# Substitutions in a minibinder against a cyanobacterial anti-sigma factor antagonist

The target is an anti-sigma factor antagonist from Cyanophyceae.

Target sequence: MSPNVTVVKPADILDNNKAVSFRRQIIEGAKQASMVLVDFSQVTFMDSSGLGALVLARKEVRNAGSQLYLCSLNHQLQMLFELTSMDQIFDIFTDQEEFKRQYLDPLG

Starting binder sequence: PTKKEVLEKLDKLKKEIKDFKKELESQGRHEIALQIGLDFLDFMKRQIEKDGPEGADFFNEILNLVIDIYKALKKKLEQ

Structure prediction before any mutation:
């Protein structure tokens, strides 16, 4: 009965060097769980390659029948998402605890 | 929409962003969000060119969101 969630926790800078591994982890999580949560608490910066990987991952997660969620954006990432309006296409939570309250605790 | 139609819409948006970015630079303004947008569109173009025709609908939906995002960003930056 418990929902399946995979947590992907990238670190440091999401750039071209990390984009492929990042996307692959999300896709693998989507094969094994109905929800994938990306925890950005250790990420300090993200460039266009990182954003692109995230958008492609969203497409692939949805194609697999799963859902993609984000959490724990620091102030710099919040500004980046707001400046690029990416906050309009992703479901973003303050942290893992907020996500868990909404999706893992509604019946108990 | 066809793959060609999506690519044409993408190229049009890319031109609009480039023109606005150049306008701001002539005023001494360097807005990193616009360069991030251009880089993202280049990334999207490469992905659309790799996918078969069935990917066009998905990328068209994303591109429409990016167009709305750009309109909001442009309005904010013109204040």
């Amino acid at each position: 009965m418990s929902p399946n969630v995979t947590v992907v926790k990238p670190a440091d800078i999401l750039d071209n060097n990390k984009a492929v591994s990042f996307r692959r982890q999300i896709i693998e999580g989507a094969k094994q769980a109905s929800m994938v949560l990306v925890d950005f608490s250790q990420v300090t910066f993200m460039d266009s390659s990182g954003l692109g990987a995230l958008v492609l991952a969203r497409k692939e997660v949805r194609n697999a029948g799963s859902q993609l969620y984000l959490c724990s954006l620091n102030h710099q990432l919040q500004m980046l998402f707001e400046l690029t309006s990416m906050d309009q296409i992703f479901d973003i939570f303050t942290d893992q605890e907020e996500f868990k309250r909404q999706y893992l605790d509604p019946l108990g | 929409p066809t793959k060609k139609e999506v690519l044409e819409k993408l190229d049009k948006l890319k031109k609009e962003i480039k023109d606005f970015k150049k306008e701001l630079e002539s005023q001494g303004r360097h807005e990193i969000a616009l360069q991030i947008g251009l880089d993202f569109l280049d990334f999207m173009k490469r992905q659309i060119e790799k996918d078969g025709p069935e990917g066009a609908d998905f990328f068209n939906e994303i591109l429409n969101l990016v167009i709305d995002i750009y309109k909001a960003l442009k309005k904010k930056l013109e204040q």

All structures and effects described here are computed, and none is measured in an experiment.

## Step 1: p.Asp39Tyr/p.Phe58Glu

Problem: With the starting design as the template, the best binder so far, what do a ring in its helix 2 and an acid in its helix 3 do?

Solution: They are expected to hurt. In the template, Asp39 grazes target Ser48 and Phe58 rests against target Lys59. The variant has no reliable placement on the target, so contacts cannot explain the decline.

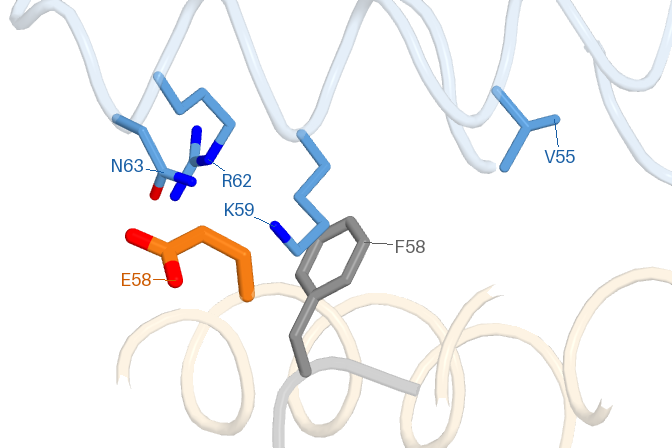
The site of p.Phe58Glu, with the old side chain gray, the new one orange and target residues, including Val55 and Lys59, blue. Each close-up shows one of several predicted models, with close polar atoms joined by dashes; the description keeps to bonds found in a majority of the models.

## Step 2: p.Phe58Asp/p.Phe59Met

Problem: What happens when adjacent rings in helix 3 become aspartate and methionine?

Solution: The predicted effect is neutral, and the template stays. Binder Asp58 keeps the contact with target Lys59 and adds a salt bridge, while Met59 takes over the packing against target Leu56. Binder Lys76 also gains a hydrogen bond to the backbone of target Glu82. These polar gains may only offset the lost aromatic surface.

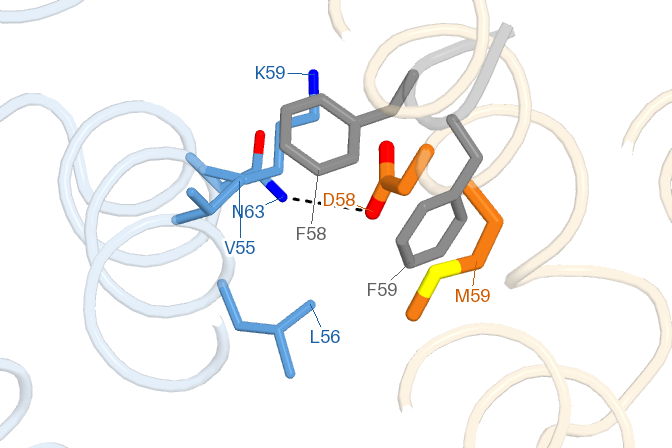
The p.Phe58Asp/p.Phe59Met pair beside target Leu56 and Lys59.

## Step 3: p.Ile36Leu/p.Ile69Tyr

Problem: How does replacing one isoleucine each in helices 2 and 3 play out?

Solution: Little change is expected, so the template is kept. Binder Ile36 lies against target Leu80, and Ile69 against target Ser85. The variant's placement is uncertain, making this weak evidence that either substitution is tolerated.

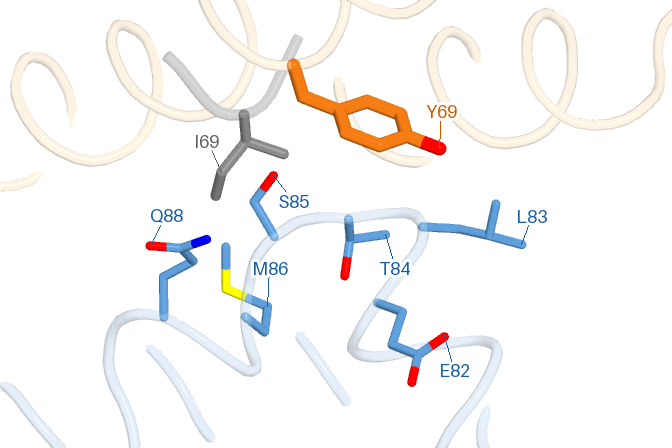
A view of p.Ile69Tyr with target Leu83, Thr84 and Ser85.

## Step 4: p.Asp39Gly/p.Phe40Gln

Problem: What comes of placing glycine and glutamine side by side in helix 2?

Solution: This pair is expected to hurt. Binder Phe40 covers target Leu51, Gly52 and Val55, a nonpolar patch that probably suits an amide poorly, and glycine may loosen the helix. No dependable model of the variant complex supports either explanation.

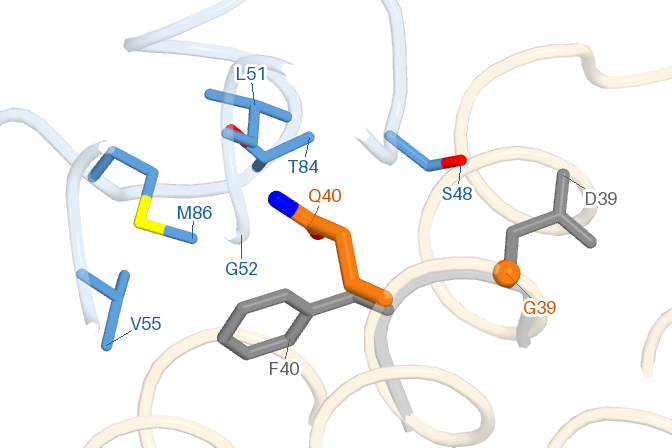
The p.Asp39Gly/p.Phe40Gln variant overlaid on the template's pose, near target Ser48, Leu51 and Val55.

## Step 5: p.Phe43Ile/p.Phe58Trp

Problem: What if one phenylalanine shrinks in helix 2 while another grows in helix 3?

Solution: Expect the exchange to hurt. Binder Phe43 lies over target Gly52 and Leu56, where a branched isoleucine may fit less well than a flat ring. The new contacts are unresolved, however, and Trp58 could also be responsible.

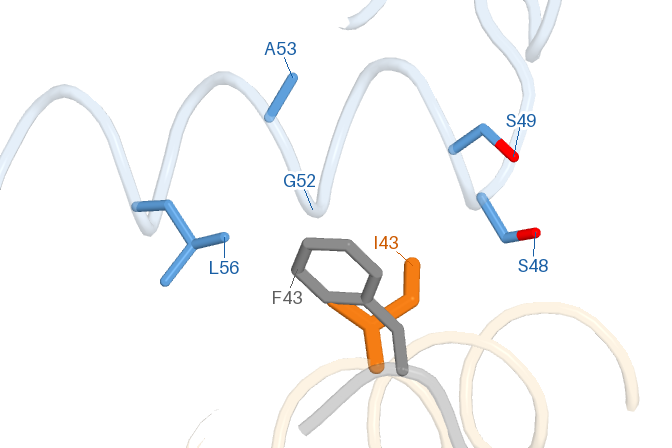
An overlay of p.Phe43Ile on the template's pose, with target Gly52 and Leu56.

## Step 6: p.Asp39Asn

Problem: Does swapping this helix 2 acid for its amide matter?

Solution: Yes, it is expected to hurt. Binder Asp39 only brushes target Ser48, and the variant cannot be placed with confidence. Since the two side chains are similar in shape, charge may matter here, though the contacts do not show why.

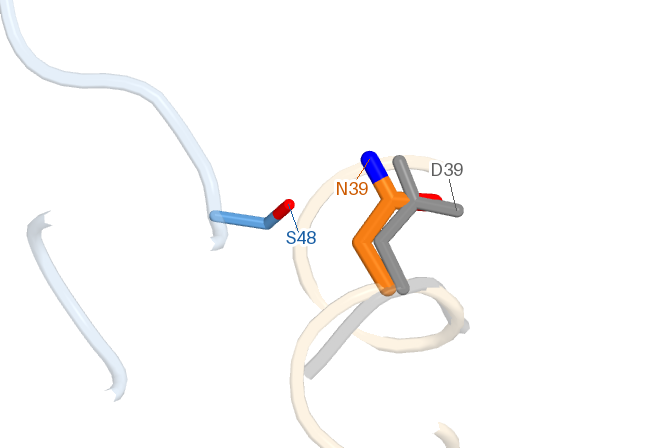
The p.Asp39Asn variant laid onto the template's pose beside target Ser48.

## Step 7: p.Gly37Gln/p.Gly55Glu

Problem: What follows when glycines in helices 2 and 3 acquire long polar side chains?

Solution: The pair is expected to help greatly, and this variant becomes the template. Neither glycine makes a steady contact. Now binder Gln37 packs against target Leu83 and hydrogen-bonds to its backbone, while Glu55 forms a salt bridge with target Lys59. Replacing glycines may also steady both helices. The credit cannot be divided between the substitutions.

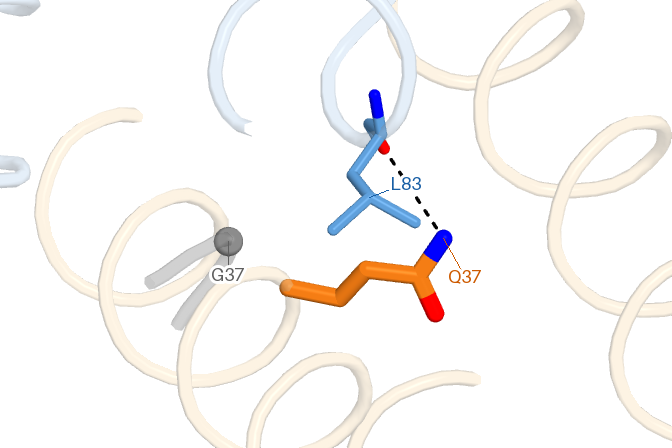
A close-up of p.Gly37Gln with target Leu83.

## Step 8: p.Ala33Val/p.Asp39Asn

Problem: How does helix 2 fare with a valine and an asparagine?

Solution: Together they are expected to hurt. Binder Val33 meets target Leu83 as alanine does, but Gln37 loses its packing there, perhaps through crowding. Binder Asn39 still just skims target Ser48 and, given step 6, may account for the decline itself.

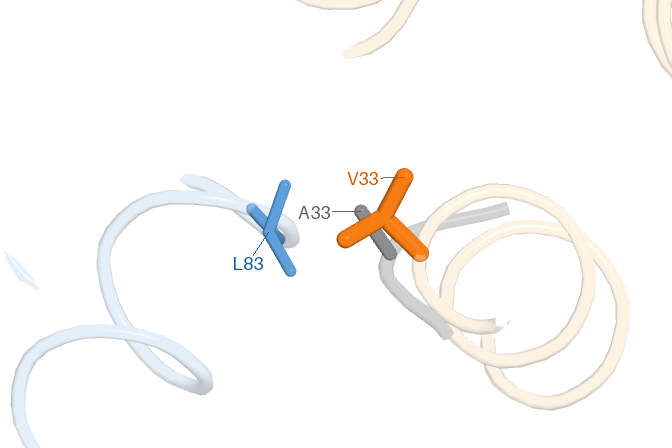
The p.Ala33Val substitution next to target Leu83.

## Step 9: p.Ala33Leu/p.Asp39Tyr

Problem: What about leucine and tyrosine at those same positions?

Solution: These are expected to hurt badly. No trustworthy arrangement of the complex emerges. Leucine may be too large where binder Ala33 meets target Leu83, but the loss of Asp39 again clouds the reading.

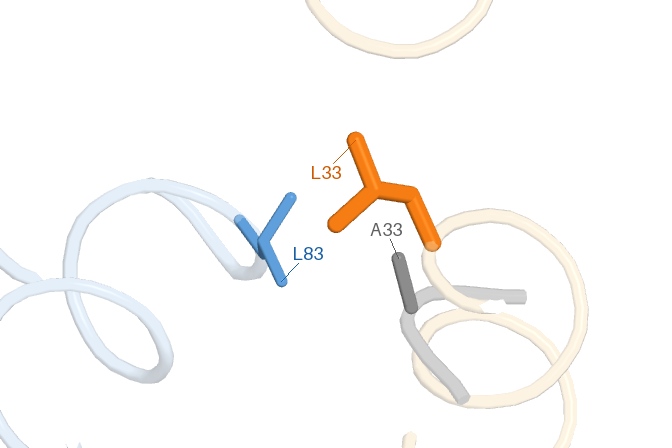
The p.Ala33Leu substitution next to target Leu83.

## Step 10: p.Gln37Ile

Problem: What does a branched hydrocarbon do at this helix 2 position?

Solution: It is expected to hurt a great deal. Isoleucine cannot reproduce glutamine's hydrogen bond to the backbone of target Leu83, and it hardly reaches that residue. Contacts shift elsewhere too, with binder Glu55 losing its packing against target Lys59. This single substitution suggests that Gln37's reach and polar tip matter.

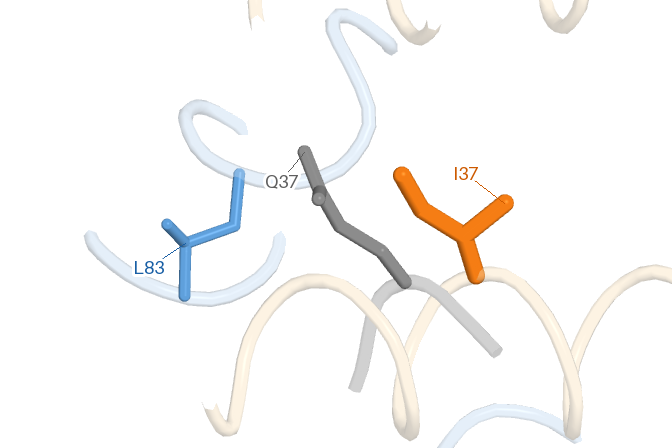
A view of p.Gln37Ile with target Leu83.

## Step 11: p.Ile36Tyr/p.Phe43Ser

Problem: What results when helix 2 gains a ring at one position and loses one at another?

Solution: The combination is expected to hurt severely. Binder Ile36 now contacts target Leu83, and Phe43 spans target Gly52, Val55 and Leu56. Tyrosine may crowd the first site and serine leave the second bare, although the variant's placement is too uncertain to tell.

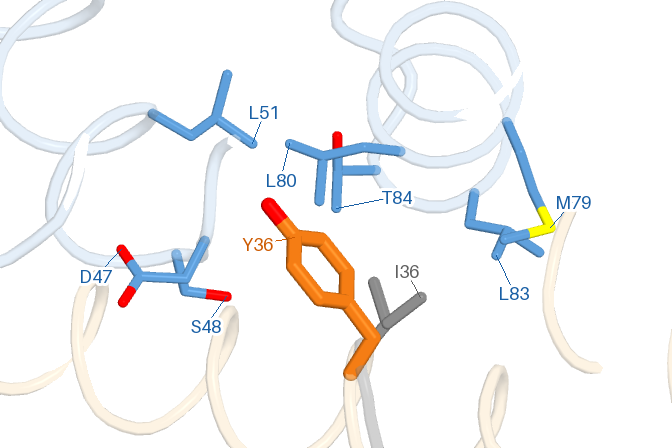
An overlay of p.Ile36Tyr on the template's pose, among target Ser48, Leu80 and Leu83.

## Step 12: p.Ile69Gly

Problem: What is the effect of removing a side chain from helix 3?

Solution: Removal is expected to help substantially, and Gly69 joins the template. Binder Ile69 packs against target Leu83 and Ser85, whereas glycine makes a backbone hydrogen bond to that serine. The backbones of binder Ile36 and Phe40 also gain hydrogen bonds to target Ser48. Less bulk plausibly lets the helices settle closer, outweighing some lost packing on target Val55 and Leu83.

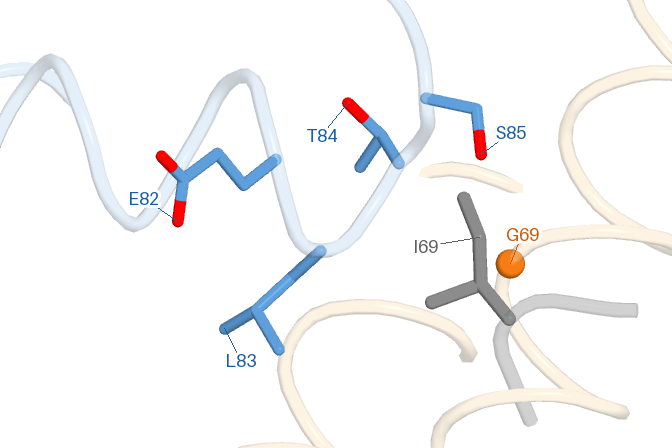
The site of p.Ile69Gly beside target Leu83, Thr84 and Ser85.

## Step 13: p.Ile36Asp/p.Gln37Trp

Problem: How do an adjacent acid and large ring affect helix 2?

Solution: They are expected to hurt considerably. The new contacts cannot be reliably modelled. Aspartate would put a charge where binder Ile36 touches nonpolar target Leu83, and tryptophan probably forfeits Gln37's hydrogen bond.

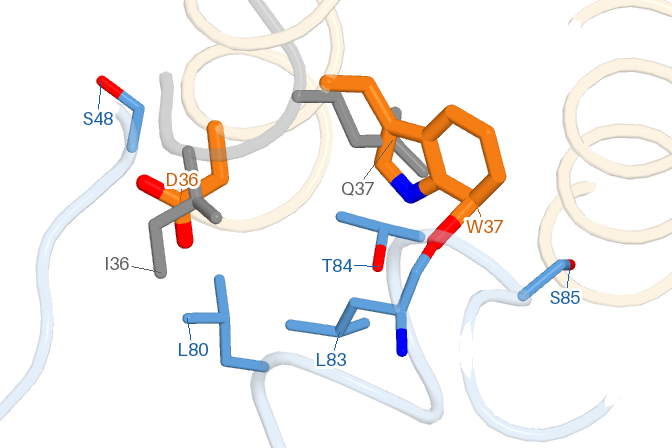
The p.Ile36Asp/p.Gln37Trp pair with target Ser48, Leu80 and Leu83.

## Step 14: p.Ala33Phe/p.Phe58Asp/p.Ile62Met

Problem: What does a ring in helix 2 do alongside aspartate and methionine in helix 3?

Solution: On balance, the trio is expected to hurt. Binder Phe33 reaches target Met79 as well as Leu83, Asp58 trades packing for a salt bridge with target Lys59, and Met62 retains contact with target Val55 and Met86. These reasonable-looking contacts leave the result unexplained.

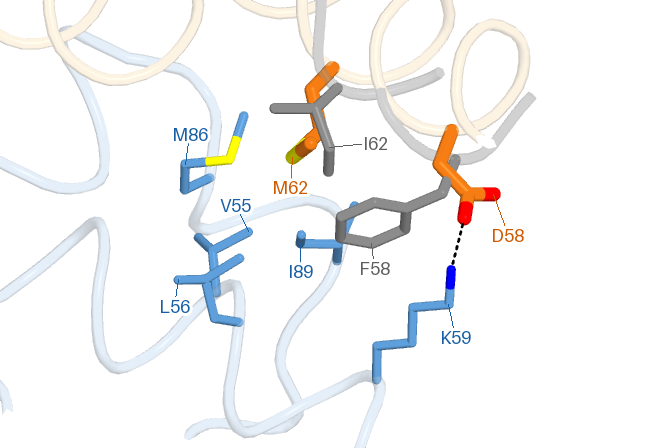
A close-up of p.Phe58Asp/p.Ile62Met with target Val55, Lys59 and Met86.

## Step 15: p.Phe40Tyr/p.Phe58Gln/p.Val66Leu

Problem: What if two phenylalanines become more polar and a helix 3 valine lengthens?

Solution: Expect this to hurt markedly. Binder Tyr40 loses phenylalanine's contact with target Met86 and its backbone hydrogen bond to target Ser48. Binder Gln58 still meets target Lys59, and Leu66 packs against target Thr84, which valine only grazes. Binder Ile62 also loses target Met86, so the added hydroxyl or the longer leucine may wedge the surfaces apart.

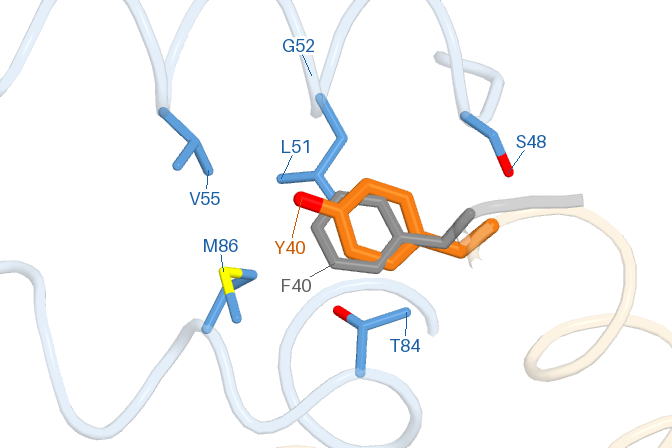
The p.Phe40Tyr substitution among target Ser48, Leu51, Thr84 and Met86.

## Step 16: p.Phe43Trp/p.Phe59Trp/p.Glu61Phe

Problem: What comes of enlarging two rings and adding another in helix 3?

Solution: The set is expected to help and is carried forward. Binder Trp43 keeps the contacts with target Gly52 and Leu56, and Trp59 stays on that leucine. Binder Phe61 reaches target Ile89, whereas glutamate has no steady partner. Broader nonpolar coverage may outweigh the loss of Ile36's hydrogen bond to target Ser48 and Ile62's contact with target Val55, but no substitution is tested alone.

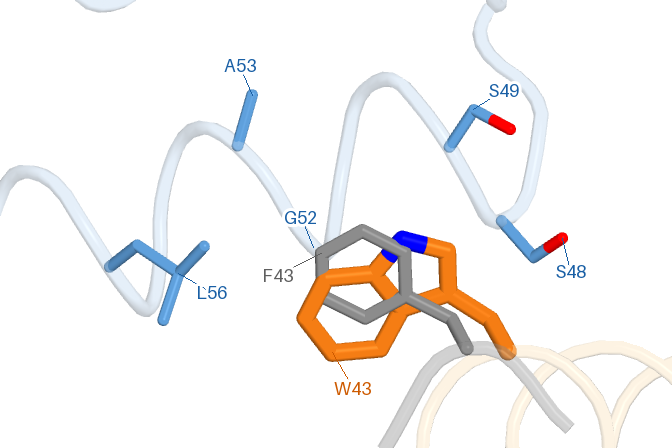
A view of p.Phe43Trp with target Gly52 and Leu56.

## The resulting design

The best design is the step 16 variant, predicted to be far better than the start. It carries p.Gly37Gln/p.Phe43Trp/p.Gly55Glu/p.Phe59Trp/p.Glu61Phe/p.Ile69Gly.

Final binder sequence: PTKKEVLEKLDKLKKEIKDFKKELESQGRHEIALQIQLDFLDWMKRQIEKDGPEEADFWNFILNLVIDGYKALKKKLEQ

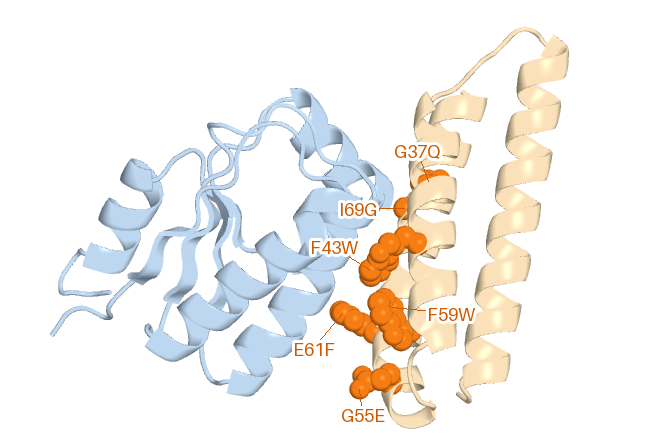
The whole final complex, with the target pale blue, the binder pale orange and side chains that differ from the start as orange spheres.

## What this target wants from a binder

The predictions favor a broad nonpolar face on binder helices 2 and 3. Aromatic rings supply much of it: Phe40 on target Leu51, Thr84 and Met86, Trp43 and Trp59 on target Leu56, Phe58 on target Val55 and Lys59, and Phe61 on target Ile89. Aliphatic residues complete the face, with binder Ala33, Ile36 and Leu73 around target Leu83, and binder Ile62 and Leu65 on target Met86.

They also favor glutamine at binder position 37 to reach the backbone of target Leu83, glutamate at 55 to pair with target Lys59, and glycine at 69. That glycine seems to allow a close approach to target Ser85, which in the final model bonds to the backbone of binder Leu65.

The clearest things to avoid are isoleucine at binder positions 37 and 69 and asparagine in place of Asp39. Larger residues at 33, tyrosine or aspartate at 36, more polar residues at 40 and smaller ones at 43 also look unfavorable, though that evidence comes only from combined substitutions.